# Side-chain changes in a minibinder against myotrophin

The target was myotrophin from Dinophyceae, possibly a single domain of the protein.

Target sequence: MDKVAKQLDKGTDINVQDCMGETPLFWAVTGEAVDYLVREGAEIEHRNSLCGCSAFYKFASQGQHKTLKALARHLKKAGVLDKYVDEASSITQRSPLHAAAHNGFVHTVKELLSMGADKDMQDYLGKTALDLARNRGFEEVLRC

Starting binder sequence: SPMTQAELQKDFLKRMDELDYAMAAELKGKSPEEQEKIKAKYKEKFREVAKDLKAKGMKPARMLHVGRAYFDYPNMAEKDAQDYMNILRDVN

Computed backbone of the complex, before any changes:
Amino acid sequence: MDKVAKQLDKGTDINVQDCMGETPLFWAVTGEAVDYLVREGAEIEHRNSLCGCSAFYKFASQGQHKTLKALARHLKKAGVLDKYVDEASSITQRSPLHAAAHNGFVHTVKELLSMGADKDMQDYLGKTALDLARNRGFEEVLRC
Amino acid sequence: SPMTQAELQKDFLKRMDELDYAMAAELKGKSPEEQEKIKAKYKEKFREVAKDLKAKGMKPARMLHVGRAYFDYPNMAEKDAQDYMNILRDVN
Repeated sequence: MDKVAKQLDKGTDINVQDCMGETPLFWAVTGEAVDYLVREGAEIEHRNSLCGCSAFYKFASQGQHKTLKALARHLKKAGVLDKYVDEASSITQRSPLHAAAHNGFVHTVKELLSMGADKDMQDYLGKTALDLARNRGFEEVLRC
Repeated sequence: SPMTQAELQKDFLKRMDELDYAMAAELKGKSPEEQEKIKAKYKEKFREVAKDLKAKGMKPARMLHVGRAYFDYPNMAEKDAQDYMNILRDVN
């Protein structure tokens, strides 16, 4: 909420962008904050300028599984969840599943798989999410 | 012949991953004090990678952009991510 409050203080536009093209939605840290922002008109499909990534990607990469679930509900209601579950960074070609696996976020990995994330996607070096978890030694992720 | 910016970016990403995997393996089973020494060693290895890419013609703005995208996640302490970005700024 602190970072969300900072964004809102910039002039009351719920979709105001910072220097990386990120809106207040990107900085939500609770499912309730996601629900609030969406209710107030936050654009759920917005992509940052850093890597062409949505808030969905950011929550996955940060292990924020509760905000991820909340946003997924809104994306599903809008009929576009499948569009984002495998959406890759323009820089690394890593999917949300890659990012969560690389960082060892077991709960987030499980949640993404339950949403139908493609575990066979390959990043810029041809590596799968499982390959990244193995290279980092995240054994609990490997059991997923 | 000179590498393109796209080729330099791919090389940068690859070399960052190689350092990350090597560091992760070296940190395993180490005390917090030993881990800080290992992290410092890998930050210097990263500095040498950045210098090499600059010498090969990677543009400063591209190197900083790729670095921000690479280090923008939470499994690295914010201080360590800041140190990596400061290294990139120092080299450029």

All structures and outcomes were computed rather than measured, with each effect judged by comparing predicted interfaces.

## D20N

The first design replaced aspartate with asparagine in the binder's first helix. In the starting binder, which served as the baseline, D20 formed a hydrogen bond with target H102 and lay against target R136 in a salt bridge.

The predicted affinity of D20N was far lower than that of the baseline. No reliable bound arrangement emerged, so there were no new contacts to inspect. Asparagine has nearly the shape of aspartate but no charge, which suggested that the pairing with R136 mattered. The change was dropped.

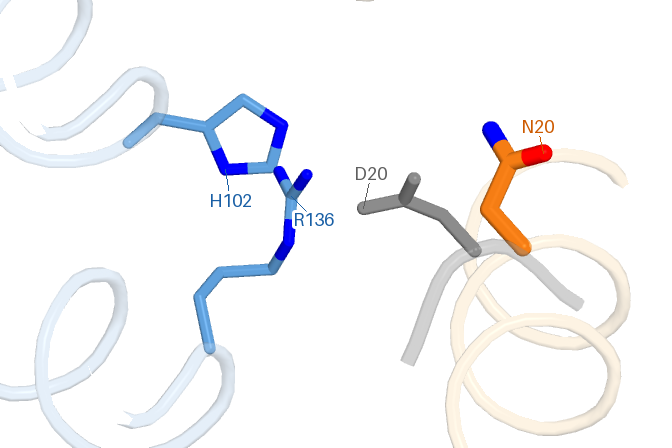
D20N near target H102 and R136, with the old side chain in gray, the new one in orange and target residues in blue. The close-ups each come from a single predicted structure, whose polar contacts are dashed; the description keeps to bonds found in a majority of the models.

## Y21S

One position along, binder Y21 rested against target N135 and R136. This design exchanged its large ring for the short side chain of serine.

Y21S was predicted to be detrimental to binding relative to the baseline. S21 made a hydrogen bond to N135 but no longer reached R136, and binder D72 moved away from the similarly charged target E22. These apparent gains probably could not repay the loss of a broad packing surface, and Y21 stayed.

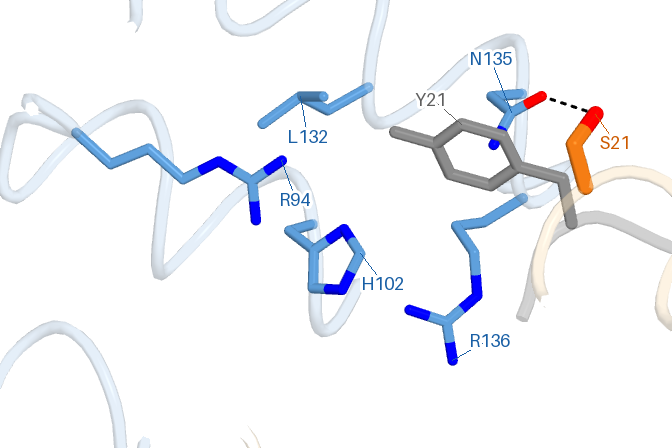
Y21S with target R94, H102, L132, N135 and R136.

## D20S

Serine was next placed at binder position 20, where aspartate engaged target H102 and R136.

Against the baseline, the D20S design was expected to bind more weakly. S20 only grazed R136, with neither the salt bridge nor the hydrogen bond to H102. Both neutral replacements had now fared poorly, consistent with a need for negative charge here, although the contacts did not explain why serine cost less than asparagine. D20 was retained.

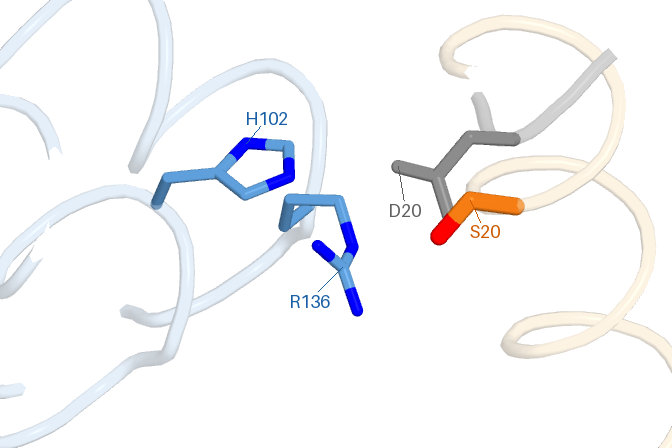
D20S beside target H102 and R136.

## R68N

In the binder's third helix, R68 made only glancing contact with target L50. The change to asparagine shortened the side chain and removed its charge.

Modelled binding deteriorated after R68N. N68 still just brushed L50, but binder H65 and A69 lost their packing on that leucine, and binder D17 came close to the like charge of target D123. Binder Y73 gained contact with target C51, and D72 drew away from target E22. The cost may have come from a shift of the surrounding interface, and the baseline was unchanged.

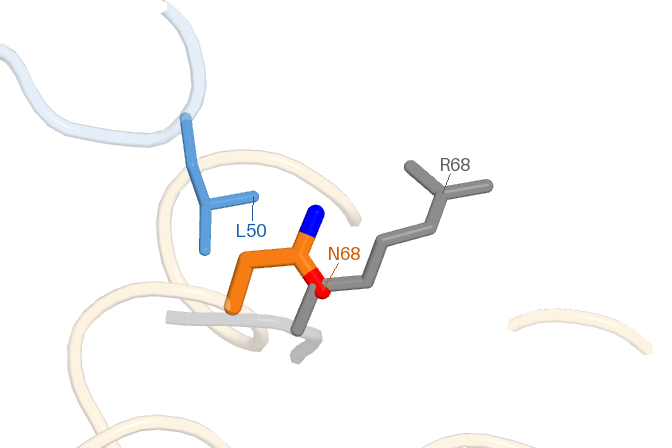
R68N next to target L50.

## P74N

Binder P74, at the end of the third helix, scarcely met target N103. This design substituted asparagine.

The computed affinity of P74N was higher than that of the baseline. N74 formed a hydrogen bond with target H102, while binder R68 settled on target L50 and binder Y73 on target C51. Binder D72 moved away from target E22, although binder N75 lost its hydrogen bond to the backbone of target N103. Proline restricts the backbone and cannot donate a hydrogen bond, so asparagine plausibly offered both a polar partner and freedom for its neighbours to adjust. This design became the baseline.

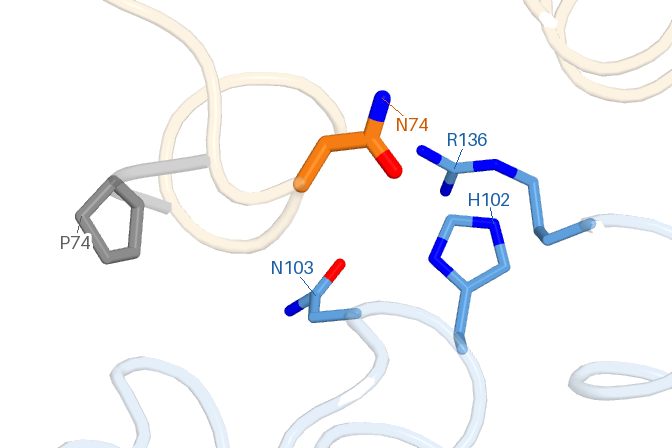
P74N with target H102, N103 and R136, the old binder laid onto the new pose.

## K14E

Binder K14, in the first helix, lay against target L125 and shared a backbone hydrogen bond with target Y124. Glutamate reversed its charge.

K14E was predicted to be roughly neutral for binding relative to the baseline. E14 kept the contact with L125, though the hydrogen bond disappeared. Both side chains have a hydrocarbon stem that can rest on a leucine, so the charge at the tip probably mattered little. The change was not carried forward.

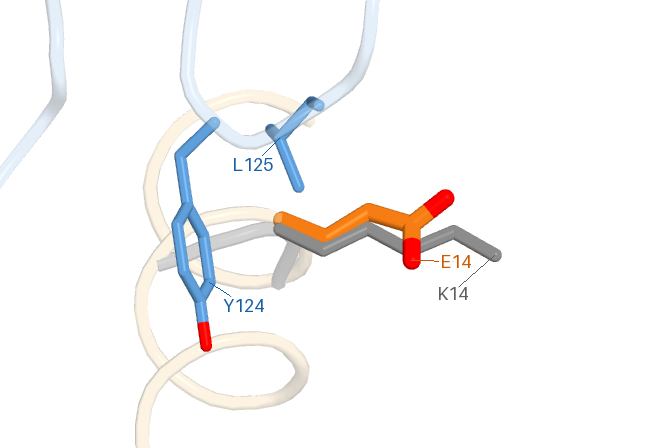
K14E alongside target Y124 and L125.

## Y73F

This change removed the hydroxyl from binder Y73 in the third helix. The tyrosine made hydrogen bonds to target E22 and N48, packed against C51, Y57, K58 and S61, and had a backbone hydrogen bond with N103.

Compared with the baseline, the Y73F design was predicted to bind more tightly. The ring relocated to lie against target R94, A99 and H102, keeping the backbone bond to N103. This came despite binder D72 returning near target E22 and binder N75 losing contact with N103. Without a hydroxyl needing polar partners, the ring may have been free to occupy a more snug site. Y73F joined P74N in the baseline.

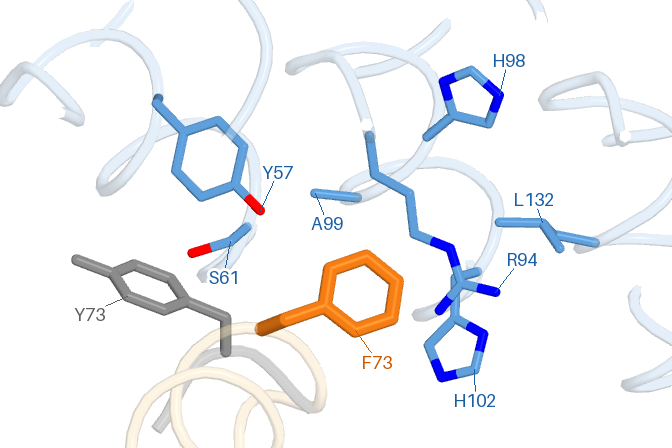
Y73F among target Y57, S61, R94, H98, A99, H102 and L132.

## F73N

The new binder F73, seated against target R94, A99 and H102, was then changed to a small, polar asparagine.

Predicted binding deteriorated after F73N. N73 formed a hydrogen bond with target S89 but gave up the ring's contacts. Binder N74 now merely touched H102 without its hydrogen bond, and binder N75 moved against target S61 and Q62. As with tyrosine, polar bonding seemed a poor substitute for a nonpolar ring in this site. F73 remained.

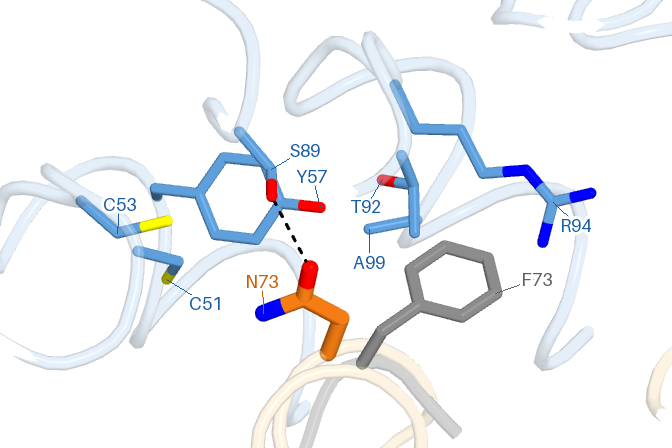
F73N with target C51, C53, Y57, S89, T92, R94 and A99.

## V66L

Binder V66, in the third helix, sat at the edge of contact with target I91. Leucine lengthened it by one carbon.

The modelled affinity of V66L was lower than that of the baseline. L66 did pack on I91, but binder L13 left target I91 and Y124 for T92, R94 and L125, and binder D20 lost its packing on target R136. The larger side chain appeared to crowd L13 out of place, gaining contact by disturbing the first helix. The baseline kept valine.

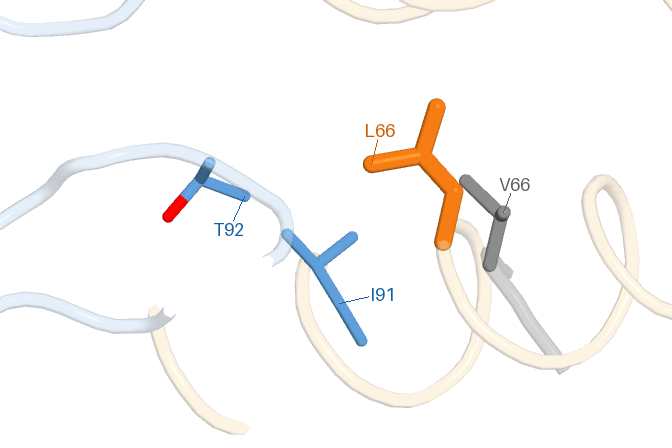
V66L near target I91 and T92.

## D17R

Binder D17, in the first helix, formed a salt bridge with target R94 and a hydrogen bond with target Y124. This design put arginine there.

D17R was predicted to be highly detrimental to binding relative to the baseline, and the complex could not be modelled with confidence. A long, positive side chain facing R94 would be expected to turn attraction into repulsion, and might also have been too bulky. The change was discarded.

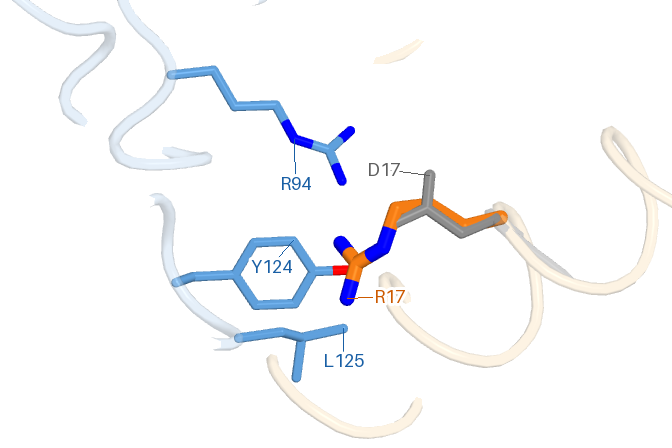
D17R with target R94, Y124 and L125, the variant laid onto the earlier design's pose.

## D17N

The same binder aspartate, partnered with target R94 and Y124, was next replaced by asparagine, which preserved its size.

Against the baseline, the D17N design was expected to bind far more weakly. N17 lost both polar interactions and simply rested on target L125. Binder K10 came off target Y124 and L125, and binder D20 lost its packing on target R136, while binder F73 gained contact with target H98. Since even this close mimic fared so poorly, the negative charge was probably the essential feature. D17 stayed.

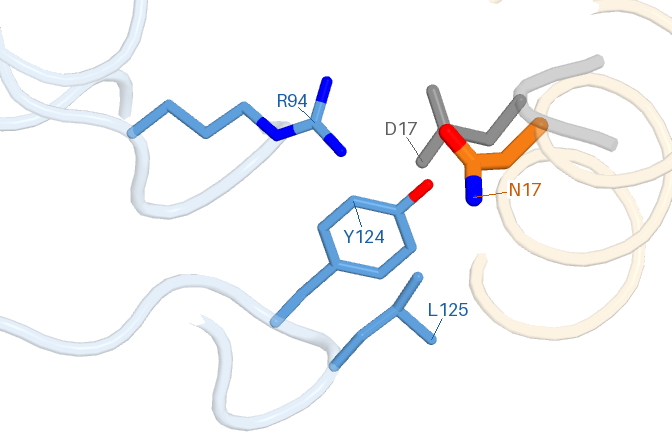
D17N beside target R94, Y124 and L125.

## Y21I

This design changed binder Y21, which covered target N135 and R136, to the branched, nonpolar isoleucine.

Computed binding deteriorated after Y21I. I21 packed on N135 but not R136, although binder D20 regained a hydrogen bond to target H102. Serine had lost the same arginine contact, suggesting that the position needed the reach and flat face of a ring, which hydrophobicity alone did not supply. The baseline kept tyrosine.

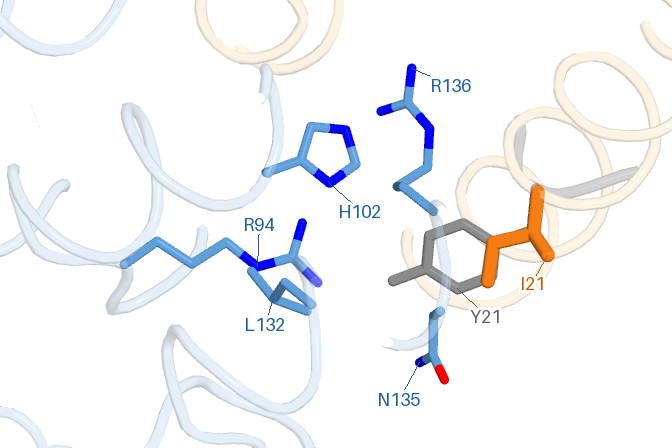
Y21I with target R94, H102, L132, N135 and R136.

## R68Y

By this stage, binder R68 lay against target M20 and L50. It was replaced with tyrosine.

The predicted affinity of R68Y was lower than that of the baseline. Y68 touched the same residues, while binder Q9 gained a hydrogen bond to the backbone of target I91 and binder L13 met target T92. These contacts did not explain the decline. Tyrosine and asparagine both lack arginine's charge and flexibility, either of which may have been useful. R68 was kept.

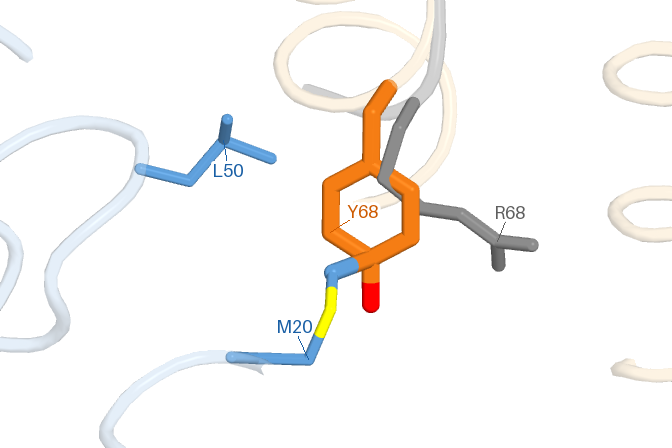
R68Y against target M20 and L50.

## A24D

Binder A24, a turn beyond D20 in the first helix, lightly touched target R136. Aspartate introduced another negative charge there.

A24D was predicted to be detrimental to binding relative to the baseline. D24 formed a salt bridge with R136 and binder Q9 bonded to the backbone of target I91, but D20 lost its packing on R136. The neighbouring aspartates may have competed for one arginine and repelled each other, and aspartate also suits a helix less well than alanine. The change was dropped.

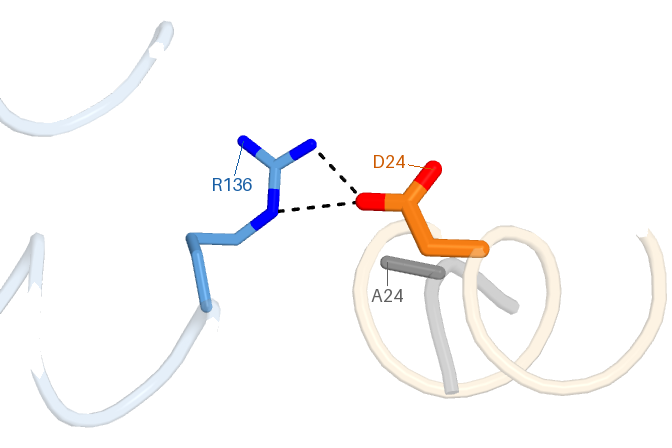
A24D next to target R136.

## F73K

Lysine was tried in place of binder F73, whose ring packed on target R94, A99 and H102.

Compared with the baseline, the F73K design was predicted to bind far more weakly, and no dependable placement on the target was found. Lysine removed the ring and would have brought a positive charge close to R94. This fitted the apparent preference for an uncharged, nonpolar side chain, and F73 stayed.

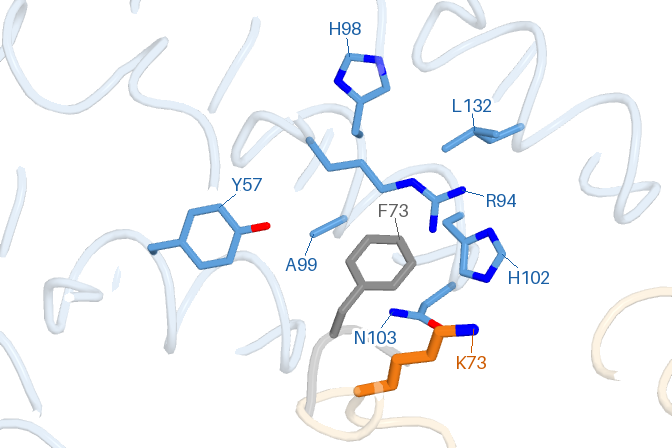
F73K among target Y57, R94, H98, A99, H102, N103 and L132.

## G67A

Binder G67 lay within the third helix and had no consistent contact with the target. Alanine added a methyl group.

Predicted binding improved over the baseline after G67A. A67 made no consistent target contact either, so the interface offered no direct explanation. Alanine favors helices much more than glycine does, and it may have steadied the helix that presents H65, R68, A69 and F73. The change was carried forward.

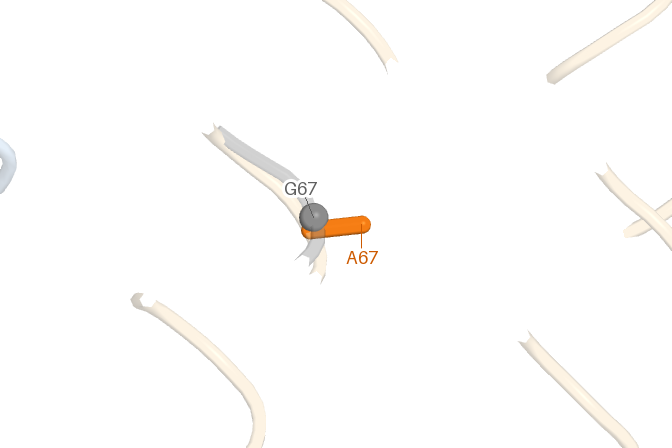
G67A, with no target residue close enough to be drawn.

## The final design

The best design combined P74N, Y73F and G67A. It had a confidently modelled interface and was predicted to bind far better than the starting binder.

Final binder sequence: SPMTQAELQKDFLKRMDELDYAMAAELKGKSPEEQEKIKAKYKEKFREVAKDLKAKGMKPARMLHVARAYFDFNNMAEKDAQDYMNILRDVN

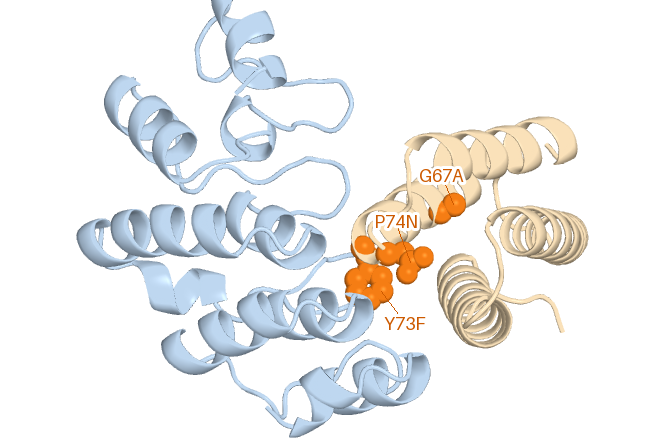
The whole final complex, with the target in pale blue, the binder in pale orange and the side chains that differ from the start as orange spheres.

## What this target wants from a binder

On the binder's first helix, the predictions favored aspartates at positions 17 and 20, paired with target R94 and R136, and a large ring at 21 spanning target N135 and R136. Binder L13 packed on target I91 and Y124, while position 14 tolerated either charge.

On the third helix, they favored phenylalanine at 73 against target R94, A99 and H102, asparagine at 74 bonding to H102, and alanine over glycine at 67. Binder H65, R68 and A69 gathered around target L50, with arginine preferred at 68.

The predictions argued against neutralizing either key aspartate, placing positive charge near target R94, shrinking the rings at 21 or 73, enlarging V66 or adding an acid at 24. A new hydrogen bond or salt bridge was often not enough when existing packing was lost along the way.